The target is BtrV, a putative anti-sigma factor antagonist: MKLTMDKIDGMLIACLQGVVNSANAEQLEAELAAQVDKGERRVVLDLGRLDYISSAGLRVVLLVAKQLRQVQGELVLCELKPHVREVFEISGFLSIFPVANSREAAAAAFKTALPR

The starting antibody Fv, numbered sequentially along each chain: VH: EVQLVESGGGLVQPGGSLRLSCAASGFTFSEYYMNWVRQAPGKGLEWVGEIGRLLFSYTTHYAESVKGRFTISRDDSKNSLYLQMNSLKTEDTAVYYCARLHSWLRQLLEDDDDLEPWGQGTTVTVSS VL: DIVMTQTPLSLSVTPGQPASISCKSSQSLVALFGVTALNWVLQKPGQSPQRLIYEASKRASGVPDRFSGSGSGTDFTLKISRVEAEDVGVYYCMQSLNGYTFGQGTKLEIK

The two are predicted to dock like this:
Amino acid sequence: MKLTMDKIDGMLIACLQGVVNSANAEQLEAELAAQVDKGERRVVLDLGRLDYISSAGLRVVLLVAKQLRQVQGELVLCELKPHVREVFEISGFLSIFPVANSREAAAAAFKTALPR
Amino acid sequence: EVQLVESGGGLVQPGGSLRLSCAASGFTFSEYYMNWVRQAPGKGLEWVGEIGRLLFSYTTHYAESVKGRFTISRDDSKNSLYLQMNSLKTEDTAVYYCARLHSWLRQLLEDDDDLEPWGQGTTVTVSS
Amino acid sequence: DIVMTQTPLSLSVTPGQPASISCKSSQSLVALFGVTALNWVLQKPGQSPQRLIYEASKRASGVPDRFSGSGSGTDFTLKISRVEAEDVGVYYCMQSLNGYTFGQGTKLEIK
Repeated sequence: MKLTMDKIDGMLIACLQGVVNSANAEQLEAELAAQVDKGERRVVLDLGRLDYISSAGLRVVLLVAKQLRQVQGELVLCELKPHVREVFEISGFLSIFPVANSREAAAAAFKTALPR
Repeated sequence: EVQLVESGGGLVQPGGSLRLSCAASGFTFSEYYMNWVRQAPGKGLEWVGEIGRLLFSYTTHYAESVKGRFTISRDDSKNSLYLQMNSLKTEDTAVYYCARLHSWLRQLLEDDDDLEPWGQGTTVTVSS
Repeated sequence: DIVMTQTPLSLSVTPGQPASISCKSSQSLVALFGVTALNWVLQKPGQSPQRLIYEASKRASGVPDRFSGSGSGTDFTLKISRVEAEDVGVYYCMQSLNGYTFGQGTKLEIK
């Protein structure tokens, strides 16, 4: 799996591509957690290039969101492919994580709901 | 401290409509999913539905028994939750509670926050 | 749709004696990460409900340690080691795995 990061308009855009499983979930957690530790509060996880995510990967998403909530930040998901969206839906994640259609829509959601 | 106060209950005929309100205080209302739960006379508790936060575009979910007839809405600027009930039936007779409930996954997200406040309830009677 | 079934529906207990309430779900309540989505809720006379137990066995804040929850999969038990007068009310199990569903309730009374 590959993780690339950009900072745009006070948001961190983390683009996750490939496969997330038990073999790489710990590294993904460490990389995302480090960004929150550095002070990132508005995080968008772009899943547009994500082919597969296991329960270990879903646990990382939850742990990062929990870390953000502890510091009054938020995690927004975007660009979910249909099969990945189904995984998030079946697991119940869509009931607790905001999902935007695009990075631009995620930015708009942050401005409306977390204006700062 | 944390309070939820329901209002708007009353007597209504079958086929009628009624709108319930819930005023919240003592917490940041806009950060939470909100729920309606009802209790028919001498019966147990029944979940009615939920409404999400602004970041979730205020998405709603309903119990099958009320789907298509009831609508949940909220006004975060007024710390208020609403339940619009249309096409009321006698089986909708109940005390209606607003509540802040946690699903299993929201509980994990908020693992140090086990508070689930409920209001005192407001009574709806649907009778000819 | 997850159905929750409680037994008994009514229980009369001498103060200081133990009480036990059973709850069965129509399907497993084990969620991801090994979490069990089972809660116990008490409605005291004239009051609104309050949560006693979450994740099958964790006590909510302020709940006395005479209350304990146990169980796995589909079978759950709430135990009160020594019933006190303030424990009267109706006890509900509630699943929080997919939406929320309550059991029928168990009314606990003092003899």

All structures and effects described here are a model's predictions, plausible but unmeasured.

The heavy-chain L109W mutant is predicted to bind far less strongly than the starting design, which remains the incumbent. Leu109, in CDR-H3, rests against a helical patch made of the target's Leu62, Ala65, Lys66 and Arg69. Tryptophan keeps those neighbours and reaches BtrV's Phe97, but heavy-chain Arg53 loses its salt bridge to the target's Glu74. The bulky ring may be nudging the antibody out of position.

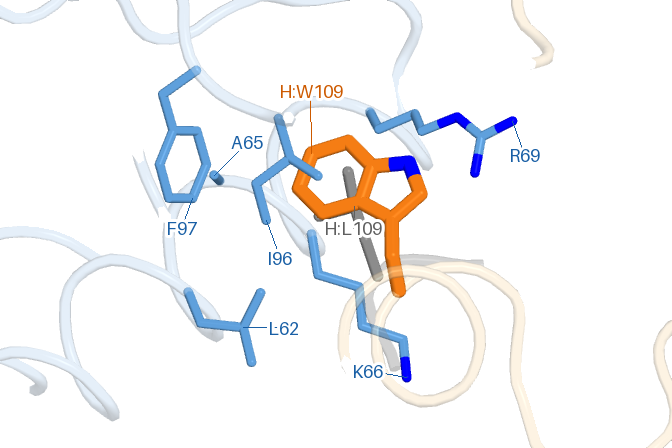
Heavy-chain L109W beside BtrV's Leu62, Lys66, Arg69 and Phe97, with the old side chain gray, the new one orange and target residues blue. Throughout, dashed lines are the polar contacts of just the one model drawn; some don't hold up in repeat predictions, and the text doesn't count them.

For binding to BtrV, heavy-chain S103N with light-chain S96G is predicted to be about neutral. In CDR-H3, Ser103 grazes the target's Ile96, while asparagine grazes the adjacent Ser95 instead. Light-chain position 96, in CDR-L3, makes no lasting contact either way. Neither site seems to carry much of the interface, and neither swap is kept.

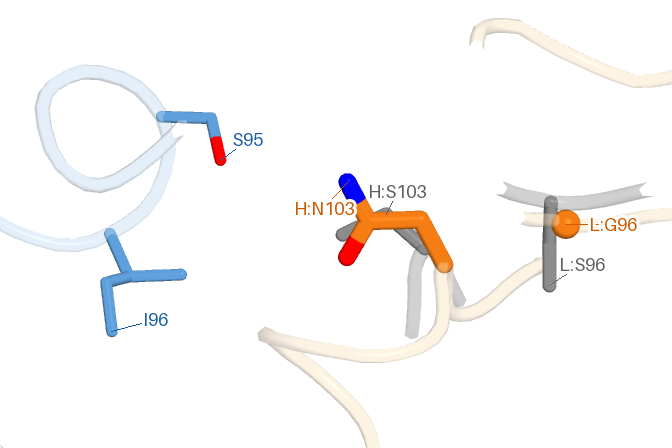
Heavy-chain S103N and light-chain S96G, with the target's Ser95 and Ile96.

Against the incumbent, heavy-chain L109Y plus light-chain L32S is predicted to make a poorer binder. Tyrosine holds leucine's contacts and adds the target's Ile96, while serine in CDR-L1 gives up the contact with BtrV's Ser91. Either swap could be responsible, although an aromatic ring at heavy-chain 109 again accompanies a decline. Both are dropped.

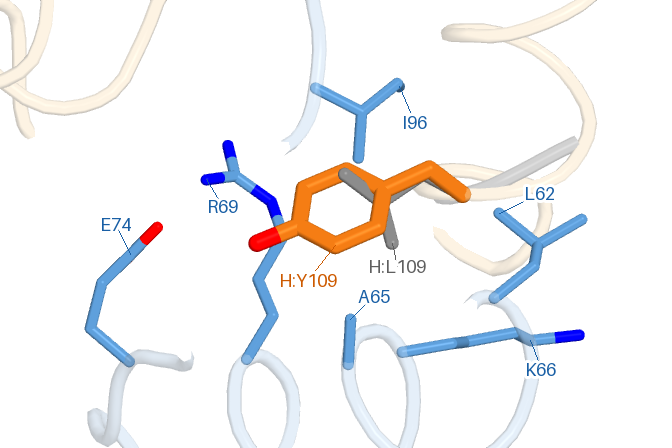
Heavy-chain L109Y among the target's Leu62, Ala65, Lys66, Arg69 and Ile96.

The mutant carrying heavy-chain G52K and L55M is predicted to bind more strongly, and it becomes the incumbent. Both sites lie in CDR-H2. Gly52 has no stable hold on BtrV, whereas lysine is long enough to donate a hydrogen bond to the backbone of the target's Ser95. Flexible methionine keeps leucine's contacts with BtrV's Glu74, Pro98 and Ala113, trading Val76 and Ala109 for Phe110. The new hydrogen bond is an appealing explanation, but the swaps arrive together and their effects cannot be separated.

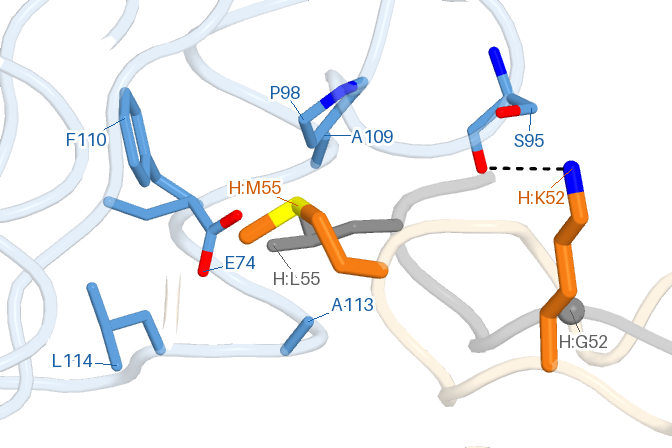
Heavy-chain G52K and L55M near the target's Glu74, Ser95, Pro98, Phe110 and Ala113.

Heavy-chain R106E is expected to be roughly neutral for binding, so the incumbent stays. Arginine and glutamate at this CDR-H3 site both lean on the target's Ile96. Since reversing the charge matters so little, the contact likely depends on the hydrocarbon stem they share.

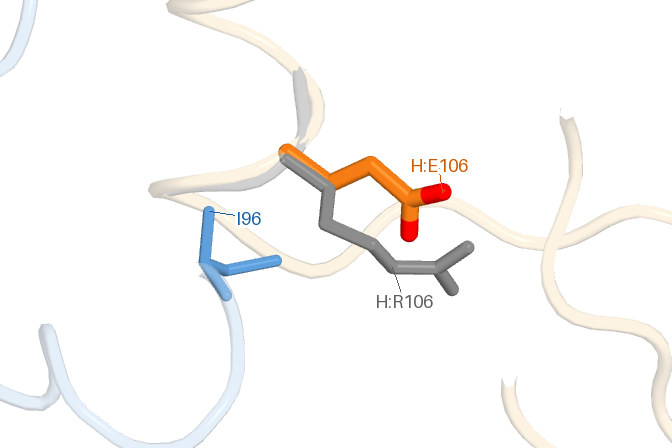
Heavy-chain R106E next to the target's Ile96.

Heavy-chain D111Y is predicted to leave the antibody a poorer binder than the incumbent. Asp111, in CDR-H3, sits against the target's Lys66 and forms a salt bridge with it. Uncharged tyrosine only brushes that lysine. Hydrogen bonds appear elsewhere, including one from heavy-chain Glu31 to BtrV's Gln72, but apparently do not make up for the lost charge pair. Aspartate stays.

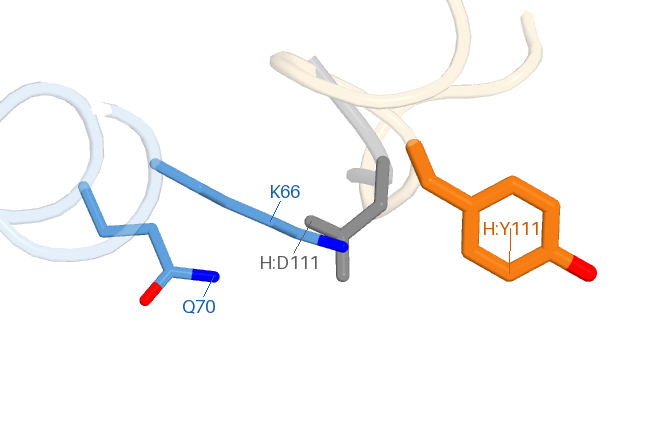
Heavy-chain D111Y with the target's Lys66 and Gln70.

With heavy-chain F56W and L105Y, the antibody is expected to bind far less strongly, and the pair is discarded. In CDR-H2, Phe56 lies against the target's Ile96, Phe97 and Pro98; tryptophan keeps only Pro98 of these and picks up Val76. In CDR-H3, Leu105 nestles among BtrV's Leu62, Gly92, Phe93 and Ile96; tyrosine leaves all but Ile96 and hydrogen-bonds to the Ser95 backbone. Meanwhile, heavy-chain Tyr33 and Lys52 lose their own bonds to that backbone. One or both larger rings may simply not fit.

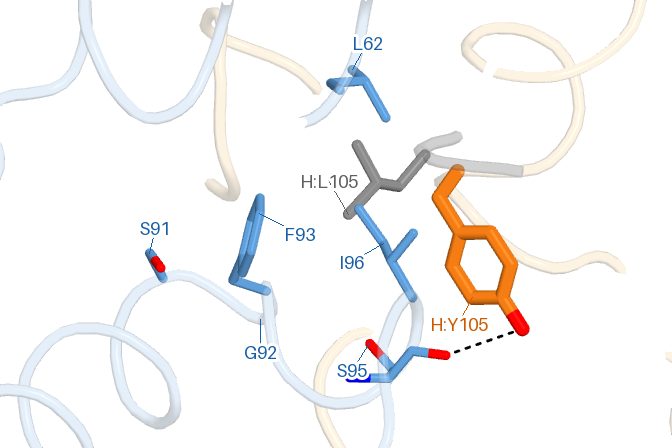
Heavy-chain L105Y among the target's Leu62, Gly92, Phe93, Ser95 and Ile96.

For binding to BtrV, heavy-chain F56L with E110Y is computed to be beneficial, making this mutant the incumbent. Leucine covers the target's Ile96, Phe97 and Pro98 with less bulk than phenylalanine. In CDR-H3, tyrosine replaces glutamate's salt bridge to BtrV's Arg69 with close packing, a common arrangement between aromatic rings and arginine. The backbone of heavy-chain Leu109 also gains a hydrogen bond to that arginine. Either swap, or both, could account for the gain.

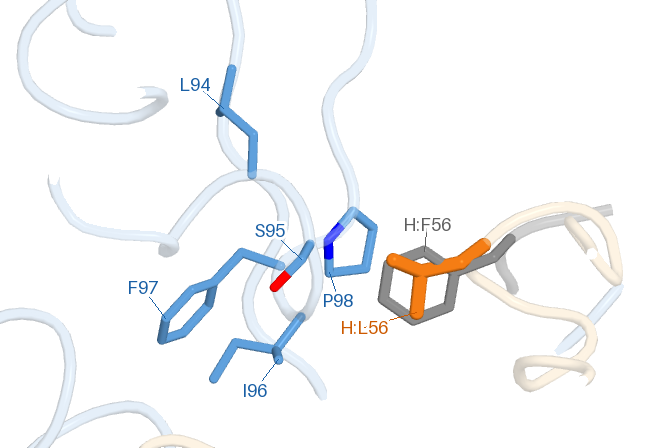
Heavy-chain F56L beside the target's Ile96, Phe97 and Pro98.

On this new incumbent, heavy-chain R106E is predicted to leave binding about unchanged and is not kept. Glutamate now only skims the target's Ile96, and heavy-chain Leu56 slips off BtrV's Phe97 and Pro98. New bonds from heavy-chain Glu31 to the target's Arg69 and Gln72 may offset those losses.

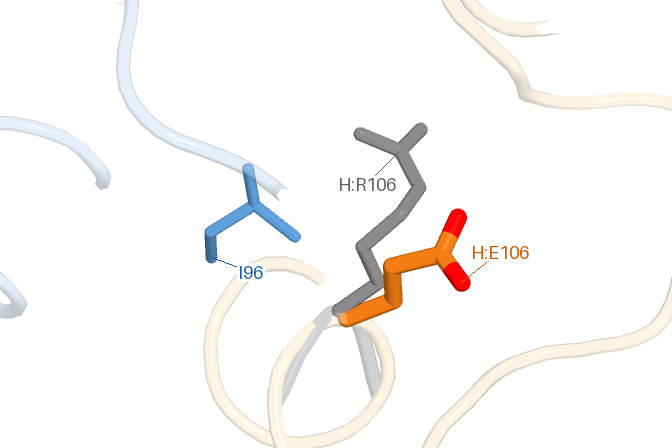
Heavy-chain R106E alongside BtrV's Ile96.

The heavy-chain S103N mutant, this time without a light-chain swap, is predicted to bind slightly more strongly and takes over as incumbent. Serine makes glancing contact with the target's Ile96, and the longer asparagine extends that light touch to Ser95. Such faint contacts do not clearly explain the small gain.

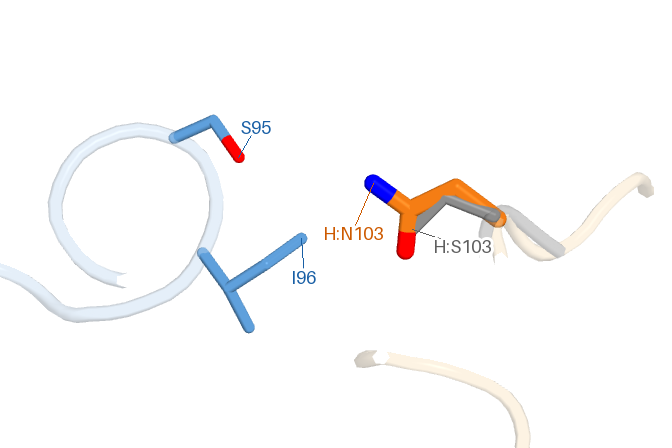
Heavy-chain S103N near the target's Ser95 and Ile96.

Combining heavy-chain R106E and Y110N is modelled as about neutral for binding, and the incumbent holds. The new side chains sit more loosely on the target's Ile96 and Arg69, respectively, while heavy-chain Asn103 settles against that isoleucine. This suggests that a ring at heavy-chain 110 is not essential, at least in this pairing.

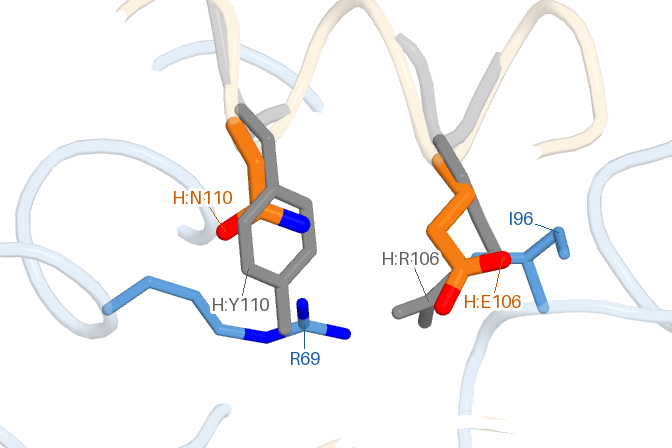
Heavy-chain R106E and Y110N with the target's Ile96 and Arg69.

Against the incumbent, heavy-chain Y33N plus D112E is predicted to give a poorer binder, so neither carries forward. Tyr33, in CDR-H1, hydrogen-bonds to the backbone of the target's Ser95 and Ile96 and presses on the latter; the shorter asparagine hardly reaches them. Asp112, in CDR-H3, forms a salt bridge with BtrV's Arg69 that glutamate loses despite its identical charge. Heavy-chain Lys52 also loses its hydrogen bond. Reach and geometry may matter at both sites, though their shares of the decline are unknown.

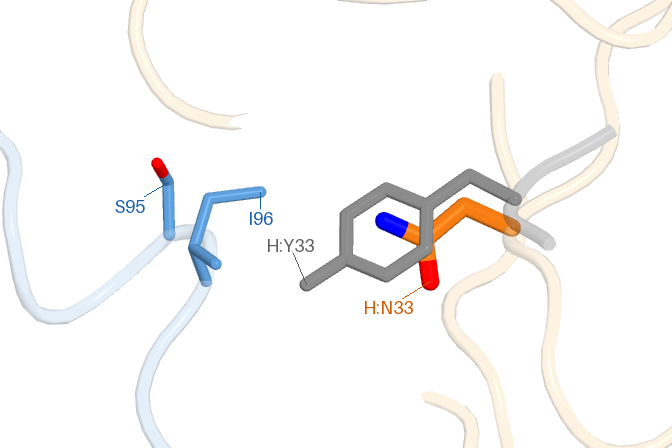
Heavy-chain Y33N beside the target's Ser95 and Ile96.

The heavy-chain K52R mutant is expected to bind about as strongly as the incumbent, which keeps its lysine. Arginine rests against the target's Ser95 without the backbone hydrogen bond, and heavy-chain Glu31 gains a salt bridge to BtrV's Arg69. Lysine's hydrogen bond therefore looks replaceable.

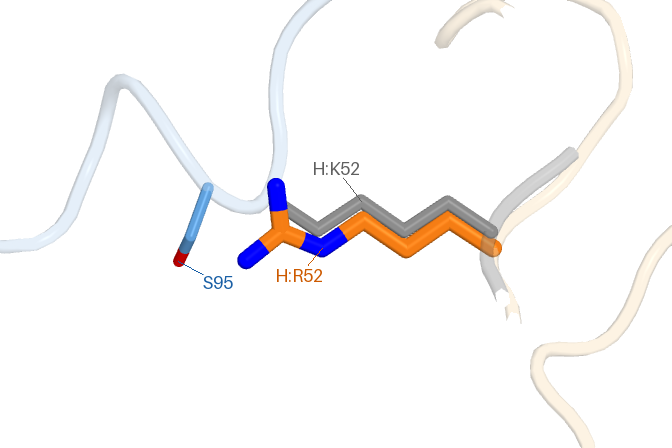
Heavy-chain K52R next to the target's Ser95.

For binding to BtrV, heavy-chain R53Y is expected to be detrimental, and it is set aside. Arg53, in CDR-H2, forms a salt bridge with Glu74 on a target strand. Tyrosine still hydrogen-bonds to that glutamate but offers no positive charge, a likely reason for the decline. Heavy-chain Tyr33, Leu54 and Leu109 also lose contacts, which may contribute.

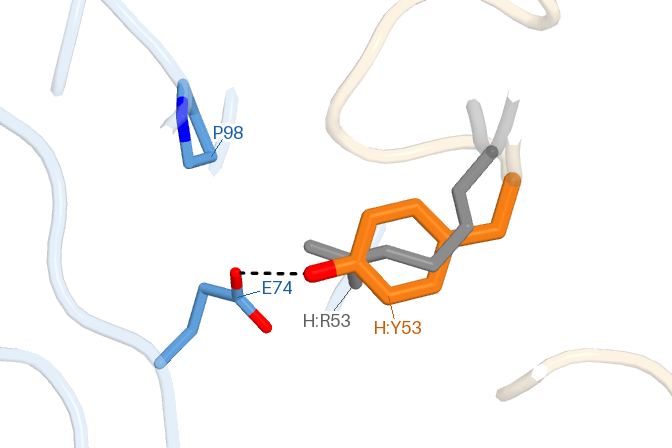
Heavy-chain R53Y with the target's Glu74 and Pro98.

The best design overall carries heavy-chain G52K, L55M, F56L, S103N and E110Y, with the light chain unchanged. It is predicted to bind far better than the start, through a confidently modelled interface: VH: EVQLVESGGGLVQPGGSLRLSCAASGFTFSEYYMNWVRQAPGKGLEWVGEIKRLMLSYTTHYAESVKGRFTISRDDSKNSLYLQMNSLKTEDTAVYYCARLHNWLRQLLYDDDDLEPWGQGTTVTVSS VL: DIVMTQTPLSLSVTPGQPASISCKSSQSLVALFGVTALNWVLQKPGQSPQRLIYEASKRASGVPDRFSGSGSGTDFTLKISRVEAEDVGVYYCMQSLNGYTFGQGTKLEIK

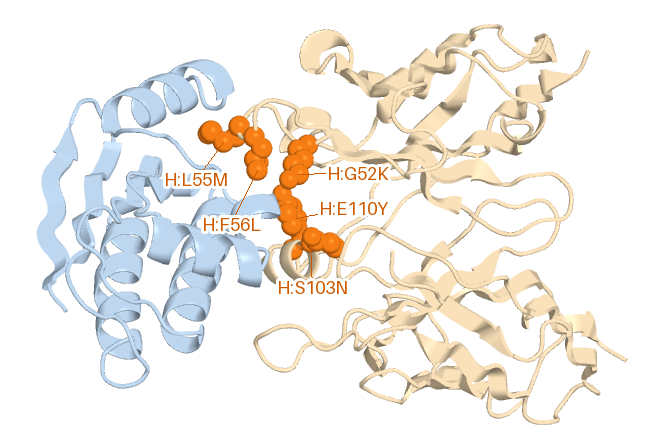
The final complex, with BtrV pale blue, the antibody pale orange and side chains that differ from the start as orange spheres.

Against BtrV, the predictions favor medium-sized hydrophobic side chains at the heart of the interface. Heavy-chain Leu105, Leu108 and Leu109 cover the helical surface around the target's Leu62, alongside light-chain Phe33. Heavy-chain Leu54, Met55 and Leu56 cover the area around BtrV's Pro98 and Ala113.

Around these, the predictions favor matched polar partners: positive heavy-chain Arg53 for the target's Glu74, and short, acidic heavy-chain Asp111 and Asp112 for its Lys66 and Arg69. Tyrosine at heavy-chain 33 and a long, basic residue at 52 reach the target's Ser95. Asparagine has a slight edge at heavy-chain 103, while 106 tolerates either charge. The swaps to avoid are those that break the salt bridges to BtrV's Glu74 or Lys66, and tryptophan at heavy-chain 109. Tyrosine at heavy-chain 105 or 109 and tryptophan at 56 also look risky, though each appears only alongside another swap.